Mutating a nanobody against a cyclic nucleotide-binding domain protein

The target is a cyclic nucleotide-binding domain-containing protein from Burkholderiales, and the sequence shown may be only one domain of it. The binding site is mostly helical, with hydrophobic side chains flanked by charged ones.

Target sequence: MTAESPSRTIETRRHQMFPTLGVADIERVRRFGTPRHYGRGDCLFRAGEPGPGMFLVLKGTVAITQRDGLGRVVPIERQGPGQFLAEIAQLSGRPALVDGHADEDVEALLVPPEQLRALIIAEADLGERLVRAMILRRVALIESGGSGPVLIGPPQSAPLLRLQNFLQRNGHPYHVVDAT

The binder is a nanobody of 125 residues, numbered sequentially along the chain, not by an antibody scheme.

Starting binder: EVQLQASGGGFVQPGGSLRLSCAASGYLSSILLVGWFRQAPGKEREFVSAILVLIPSMTYYADSVKGRFTISRDNSKNTVYLQMNSLRAEDTATYYCAPLDFYDPDSGRYEVLYWGQGTQVTVSS

The predicted pose of the binder on its target:
């Protein structure tokens, strides 16, 4: 995002995107999740690997990072107690878009995709809040430019141009990197 | 790869109704979101409606069709529908259904994964 045109979605919707659940809401999630423990530096999920569902942090802090179109690690957010880790595609277990690592000793609830869908249906008011947060997160992650394929090669090569044309015709985002 | 095929278009008078179908070639549940879009001659393709397949009570509409169109899912037929009521001349377009990577109801932004063929809807007096 350029400094001259800040994303109004991120600036005006941060509290909807990153809510902190109270004790009552945490208890509603608990029966759909399985307790997990992580030590400092442990990986909870890795970008490109099958999505585990939703984590709800009970204790400690998880650092969220994303790779940009050049493969560099970019900090996104830190999530603490009462906060959850997921974007909307985790309903079906699609590959994660970000990496998550424990910054310290972490206790969390893992809600797998099937149980996450059940939670959202069973707890309608909480479910609407979770879905909205997860939608906003996916939009923000895709707008950061790190979600699409990275095409690496000579920019004028015929195979690379054919792949770009296919992606453009089908509306898929992508980045091109000159690897000369 | 699940393909989506739109059908059910036709001619209808203003104020009339029509139901479009979006049939999946495989399990519809493998798709996160299904969106309906339309394109009138000489205009860009525009968003009409979307449904979160696995939680079909989560539905979204463009302002121009809200209250007149209803998107729904039929579990028994592996199909998403668009019920169009109170049709107007400006609803004349080719209608497409497509799988979405995301839809943001607040900004109206979306990403379509791929397009299929459309079905023609003509509303004429």
């Amino acid at each position: 995002m350029t400094a001259e045109s800040p994303s109004r979605t991120i600036e005006t919707r941060r509290h909807q995107m990153f809510p902190t659940l109270g004790v009552a809401d945490i208890e509603r999630v608990r029966r759909f999740g399985t307790p997990r423990h992580y030590g400092r530096g442990d990986c909870l999920f890795r970008a490109g690997e099958p999505g585990p569902g939703m984590f709800l942090v009970l204790k400690g802090t998880v650092a969220i990072t994303q790779r940009d179109g050049l493969g560099r690690v970019v900090p996104i957010e830190r999530q603490g107690p009462g906060q959850f880790l997921a974007e909307i595609a985790q309903l079906s277990g699609r590959p994660a878009l970000v990496d998550g690592h424990a910054d310290e000793d972490v206790e969390a609830l893992l809600v797998p995709p099937e149980q996450l869908r059940a939670l959202i249906i069973a707890e309608a008011d909480l479910g609407e809040r979770l879905v909205r947060a997860m939608i906003l997160r996916r939009v923000a992650l895709i707008e950061s430019g790190g979600s699409g394929p990275v095409l690496i090669g000579p920019p004028q090569s015929a195979p690379l141009l054919r792949l770009q044309n296919f992606l453009q015709r089908n509306g898929h985002p992508y980045h091109v990197v000159d690897a000369t | 790869e699940v393909q989506l095929q739109a059908s059910g278009g036709g001619f209808v008078q203003p104020g009339g109704s029509l139901r479009l179908s979006c049939a999946a070639s495989g399990y519809l549940s493998s798709i996160l979101l299904v969106g309906w879009f339309r394109q009138a001659p000489g205009k860009e393709r525009e968003f009409v409606s979307a449904i979160l397949v696995l939680i079909p009570s989560m539905t979204y509409y463009a302002d121009s069709v809200k209250g007149r169109f209803t998107i729904s899912r039929d579990n028994s037929k592996n199909t998403v529908y668009l019920q169009m009521n109170s049709l107007r001349a400006e609803d004349t377009a080719t209608y497409y259904c497509a799988p979405l990577d995301f839809y943001d109801p607040d900004s109206g932004r979306y990403e379509v994964l791929y397009w299929g063929q459309g079905t023609q809807v003509t509303v004429s007096s």

All structures and outcomes here are computed, not measured, and may be mistaken. At the start, the binder's L32 in CDR1 and L52, L54, I55 and M58 in CDR2 cover a largely nonpolar surface that includes target I88, L91, I120 and V131. In CDR3, F102 rests against target R138, V139 and I142, while D101, D106 and R109 form salt bridges. Mutations always refer to the binder, and each design is made from, and compared with, the best design so far.

1. Should I prioritize R109Q when choosing which binders to make? No, deprioritize it; predicted binding falls. R109 in CDR3 lies against target E143 and forms a salt bridge with it. Glutamine is shorter and uncharged, and it only grazes V139 and E143. Binder L32 picks up a contact with target L91, but this apparently does not make up for the lost charge pair.

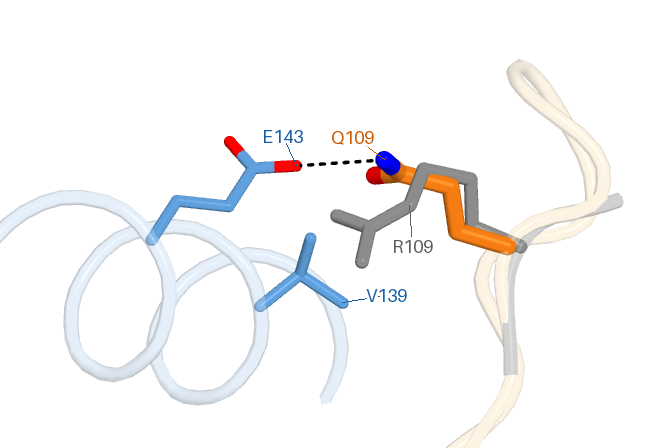
R109Q beside target V139 and E143, with the old side chain in gray, the new one in orange and target residues in blue. Here and below, any dashes link polar atoms that lie close in one sampled model; a bond that most other predictions lack is treated as absent in the text.

2. Is L113I a gain-of-affinity mutation? No, predicted affinity is about the same. L113 in CDR3 just brushes target N170 and H172, and isoleucine makes no lasting contact. Exchanging similar side chains at the rim of the interface probably puts little at stake. The binder keeps L113.

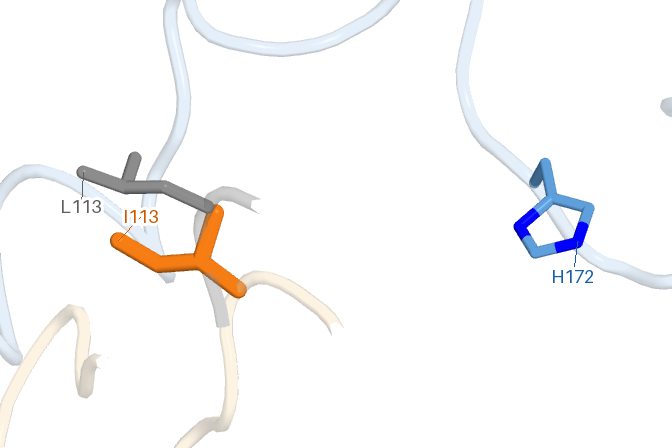
L113I near target H172.

3. Is this binder improved by I55V+E111L+V112P? It appears not; predicted binding worsens sharply. No reliable bound arrangement emerges, so there are no new contacts to read. Beforehand, I55 in CDR2 nestles against target L91 and I120, while E111 and V112 in CDR3 only skim G171 and N170. Valine shortens a hydrophobic contact, leucine removes a charge and proline restricts the backbone, but their effects cannot be separated.

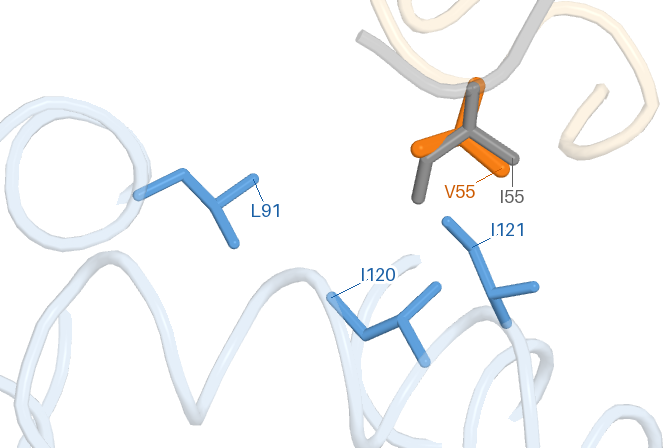
I55V with target L91, I120 and I121.

4. Could you help me check whether the S30D version is a better binder than the best design so far? No, they are predicted to be on par. Neither serine nor aspartate at this CDR1 position holds a steady contact with the target, which may be why the added charge matters little. Elsewhere, binder R109 stops lying closely against target E143. The starting binder stays in place.

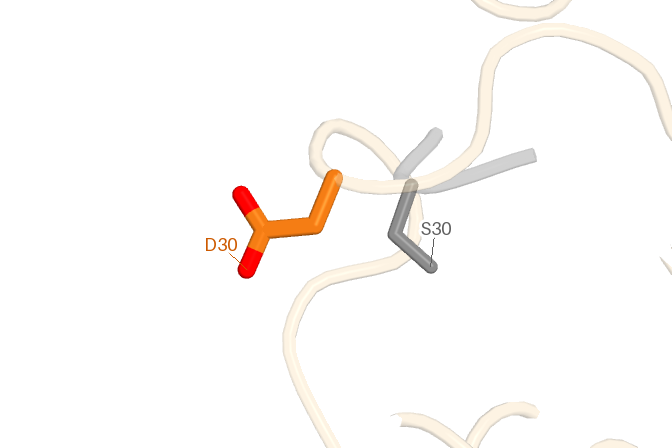
S30D, with no target residue close enough to be drawn.

5. Does L32K+Y103E improve binding to the target? No, it is predicted to make binding much worse. L32 in CDR1 normally sits against target I88 and A89, and Y103 in CDR3 lightly touches I135. Both mutations put a charge beside nonpolar surface, where shedding water is costly. Either could be responsible, and the variant cannot be placed on the target with any certainty.

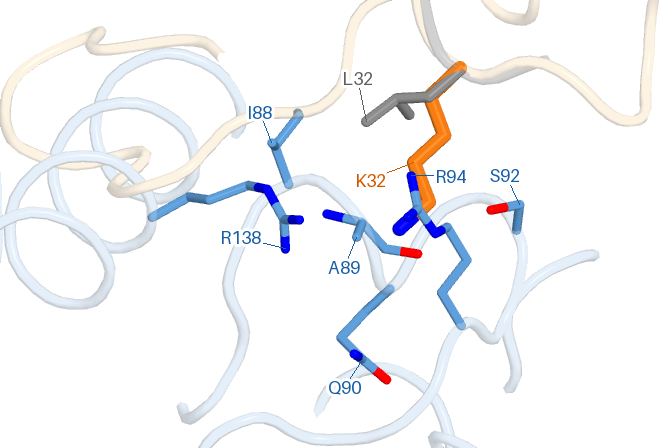
L32K, laid onto the earlier design's pose, with target I88, A89, S92, R94 and R138.

6. Is P105L worth prioritizing? There is no particular reason to; predicted binding is essentially unchanged. P105 in CDR3 grazes target R132 and I135, and leucine grazes only R132. The binder shifts, so that its L32, L52 and I55 gain contacts with target L91, V131 and E128, respectively. Meanwhile, M58 leaves V131 and D101 loses its backbone hydrogen bond to R138. Gains and losses seem to cancel, and P105 stays.

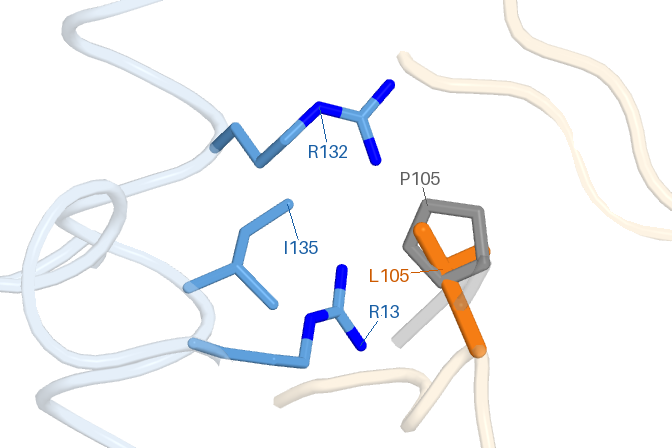
P105L with target R13, R132 and I135.

7. Is L54Y+R109N a gain-of-affinity pair? No, it reduces predicted affinity. L54 in CDR2 leans on target R117, and R109 pairs with E143, but the variant has no dependable bound position. Asparagine cannot form the salt bridge, which recalls design 1, and the bulkier tyrosine may fit poorly. The share of each is unknown.

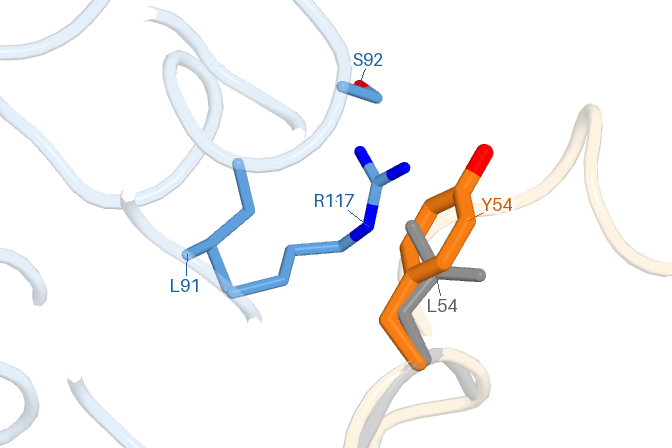
L54Y, laid onto the earlier design's pose, with target L91, S92 and R117.

8. Is this binder improved by D101W? It appears not; predicted binding is far weaker. D101 in CDR3 forms salt bridges with target R94 and R138, as well as a backbone hydrogen bond to R138. Tryptophan removes the negative charge and brings a large ring to a spot between two arginines. No trustworthy pose remains, which suggests that the small acidic side chain is an anchor.

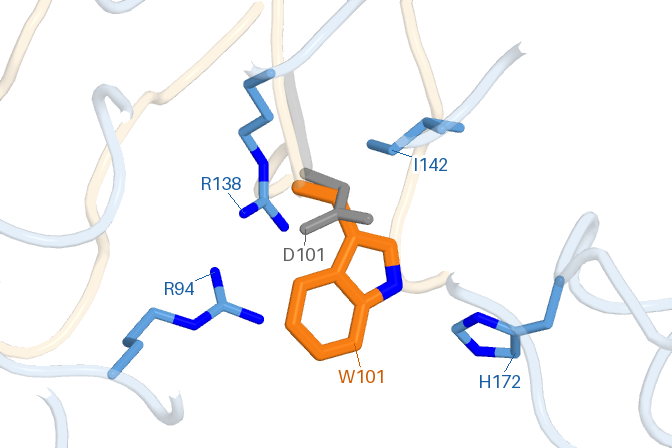
D101W, laid onto the earlier design's pose, with target R94, R138, I142 and H172.

9. Is the L32K version a better binder than the best design so far? No, it is predicted to be a much poorer one. Again the binder finds no convincing position, so this mutation is enough to account for design 5, leaving the effect of Y103E unknown. Lysine probably suits the hydrophobic contact with target I88 and A89 badly, and nearby R94 may repel it too.

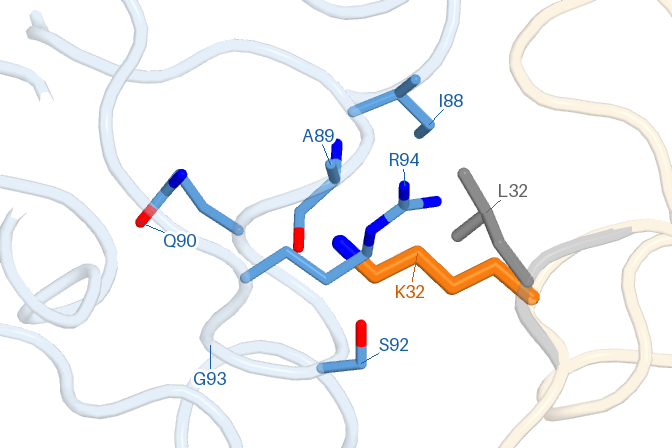
L32K, laid onto the earlier design's pose, with target I88, A89, S92 and R94.

10. Does S30D+E111R improve binding to the target? Yes, predicted binding improves, and this becomes the best design so far. D30 still has no steady partner. In CDR3, E111 skims target G171, whereas R111 skims I142. Binder F102 gains a contact with target E143, while R109 loses its close packing there and D101 loses its salt bridge with R94. Since S30D alone is neutral, E111R is the likelier source of the gain, though the two may cooperate. The contacts do not readily explain the result.

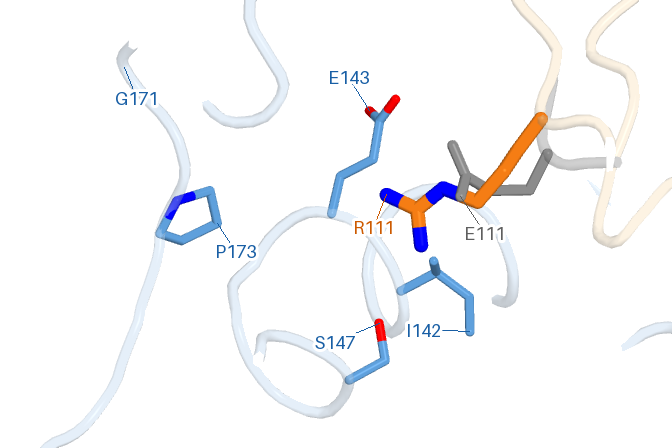
E111R with target I142, E143, S147, G171 and P173.

11. Should I prioritize L32E+R111H? No, deprioritize it; predicted binding drops. E32 gives up leucine's contact with target I88 but touches A89, hydrogen-bonds to S92 and forms a salt bridge with R94. H111 loses arginine's light touch on I142. Elsewhere, binder F102 leaves target E143, and D106 loses its salt bridge with R13. Either mutation could carry the cost, but new polar bonds evidently do not guarantee a better design.

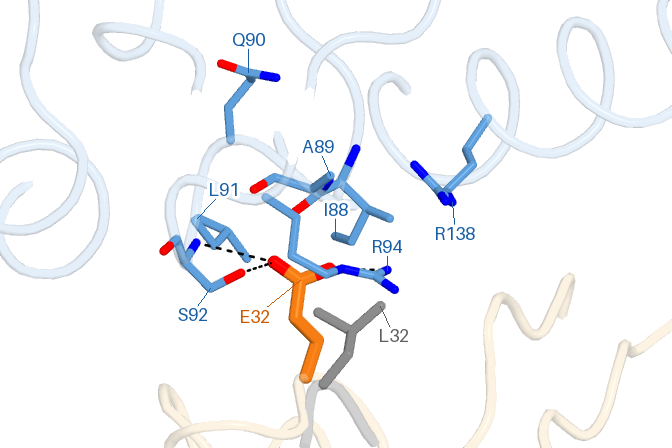
L32E with target I88, A89, S92, R94 and R138.

12. Is D104E a gain-of-affinity mutation? Yes, predicted affinity improves, and E104 is carried forward along with D30 and R111. In the preceding best design, D104 in CDR3 forms a salt bridge with target R13. Glutamate keeps the charge but is one methylene longer, and it settles against I135, L136 and V139. Binder R111 also fits more closely against target I142. The extra reach probably allows better packing along this helix.

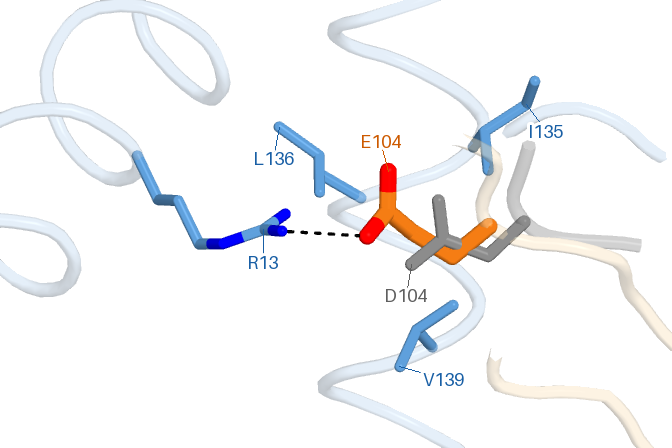
D104E with target R13, I135, L136 and V139.

13. Is this binder improved by L52F? It appears not; predicted binding worsens. L52 in CDR2 contacts target I88 and L91, and phenylalanine adds V131, but the binder shifts. Its L54 trades target S92 for I121, L32 gains L91 and I55 loses it. D101 regains the salt bridge with R94 but loses its backbone hydrogen bond to R138. With its present neighbors, the larger ring seems to disturb more than it adds, so L52 stays.

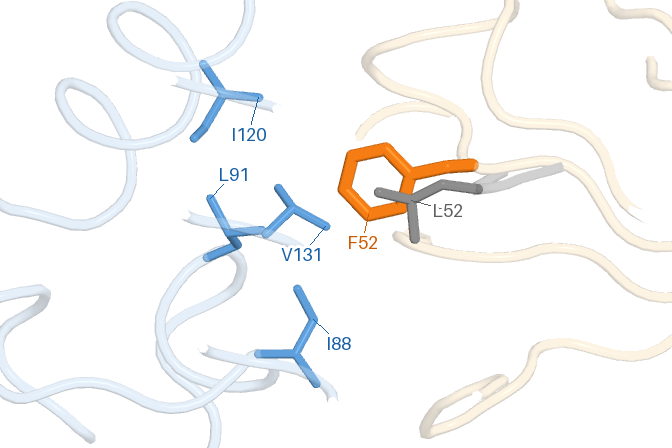
L52F with target I88, L91, I120 and V131.

14. Is the I55V+R109V version a better binder than the best design so far? No, it is expected to bind less well. I55 touches target L91, R117 and I120, while the smaller valine keeps R117, gains I121 and loses the other two. V109 gives up the salt bridge with E143 and lies against E4 and P6 near the target's N-terminus. Both losses are plausible causes, and neither is isolated.

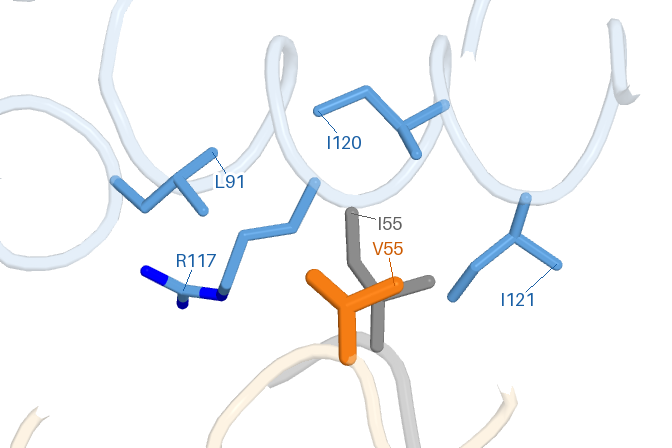
I55V with target L91, R117, I120 and I121.

15. Does L32N+E104D improve binding to the target? No, it makes predicted binding worse. N32 hydrogen-bonds to the backbone of target I88 and touches I88 and L91, but no longer A89. D104 pairs with R13 and keeps V139, yet loses I135 and L136 and sits near the like charge of E143. As the binder shifts, L52 and L54 gain contacts, while D101 loses its backbone hydrogen bond and R111 its packing against I142. Undoing design 12 probably contributes, so the cost of asparagine itself is uncertain.

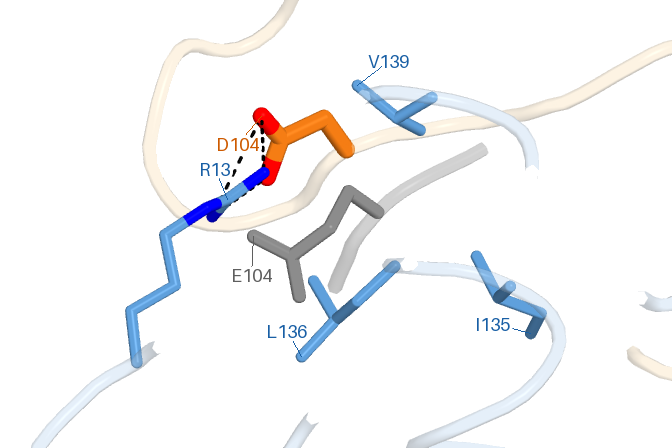
E104D with target R13, I135, L136 and V139.

16. Should I prioritize L52F+M58L+R109V? Yes; predicted binding rises, and all three mutations are kept. F52 touches target I88 and L91, just as leucine does. In the same loop, L58 keeps methionine's contact with V131 but drops E128. V109 loses the salt bridge with E143 and only brushes E4 and P6. The shorter L58 may make room for the ring that fares poorly in design 13, but the contacts do not establish this, and no single mutation can take the credit.

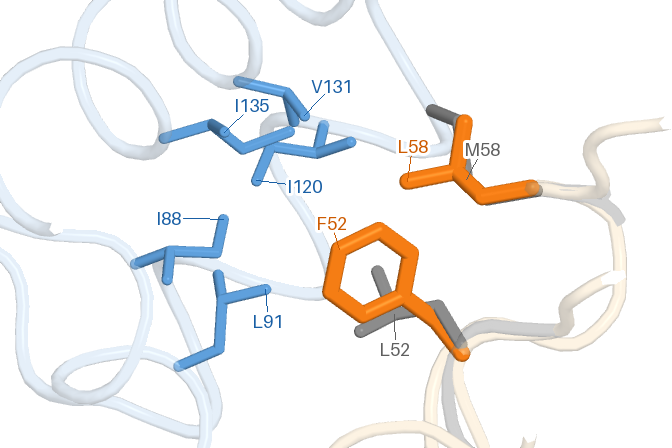
L52F and M58L, with the old binder laid onto the new pose, beside target I88, L91, I120, V131 and I135.

Design 16 is the best overall, carrying S30D+L52F+M58L+D104E+R109V+E111R. It is predicted to bind far better than the starting nanobody, and its interface is modelled with confidence.

Final binder: EVQLQASGGGFVQPGGSLRLSCAASGYLSDILLVGWFRQAPGKEREFVSAIFVLIPSLTYYADSVKGRFTISRDNSKNTVYLQMNSLRAEDTATYYCAPLDFYEPDSGVYRVLYWGQGTQVTVSS

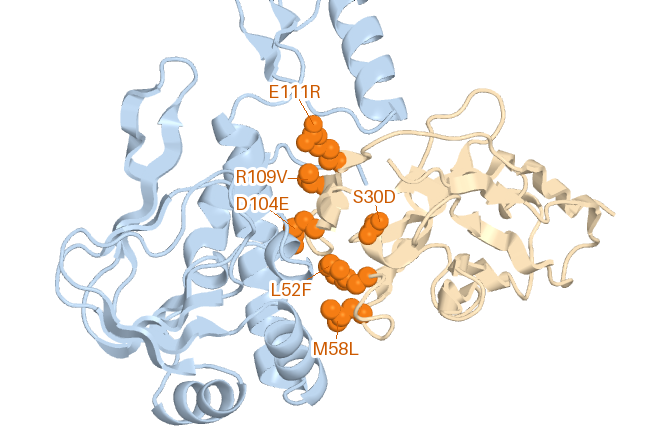
The whole final complex, with the target in pale blue, the binder in pale orange and the side chains that differ from the start as orange spheres.

The predictions favor a binder that covers the target's hydrophobic patches and meets its arginines with acids. In the final model, binder L32, F52, I55 and L58 together cover target I88, L91, I120, I121 and V131, with L54 against R117 and F102 against V139 and I142. Binder D101 pairs with target R138, D106 with R13 and R132, and framework E44 with R169. Position 104 favors glutamate, long enough to lie along I135 and L136 while pairing with R13. At the edges, binder R111 rests against target I142 and P173, and D30 makes a backbone hydrogen bond to R94.

The predictions argue most strongly against lysine at binder position 32 and tryptophan at 101. Other polar residues at 32 and valine at 55 also appear only in poorer designs, though always alongside other mutations. The mutations tried at 105 and 113 make little difference. Positions 52 and 109 seem to depend on context: adding the ring or removing the salt bridge lowers predicted binding when tried alone, yet the favored design does both, together with leucine at 58.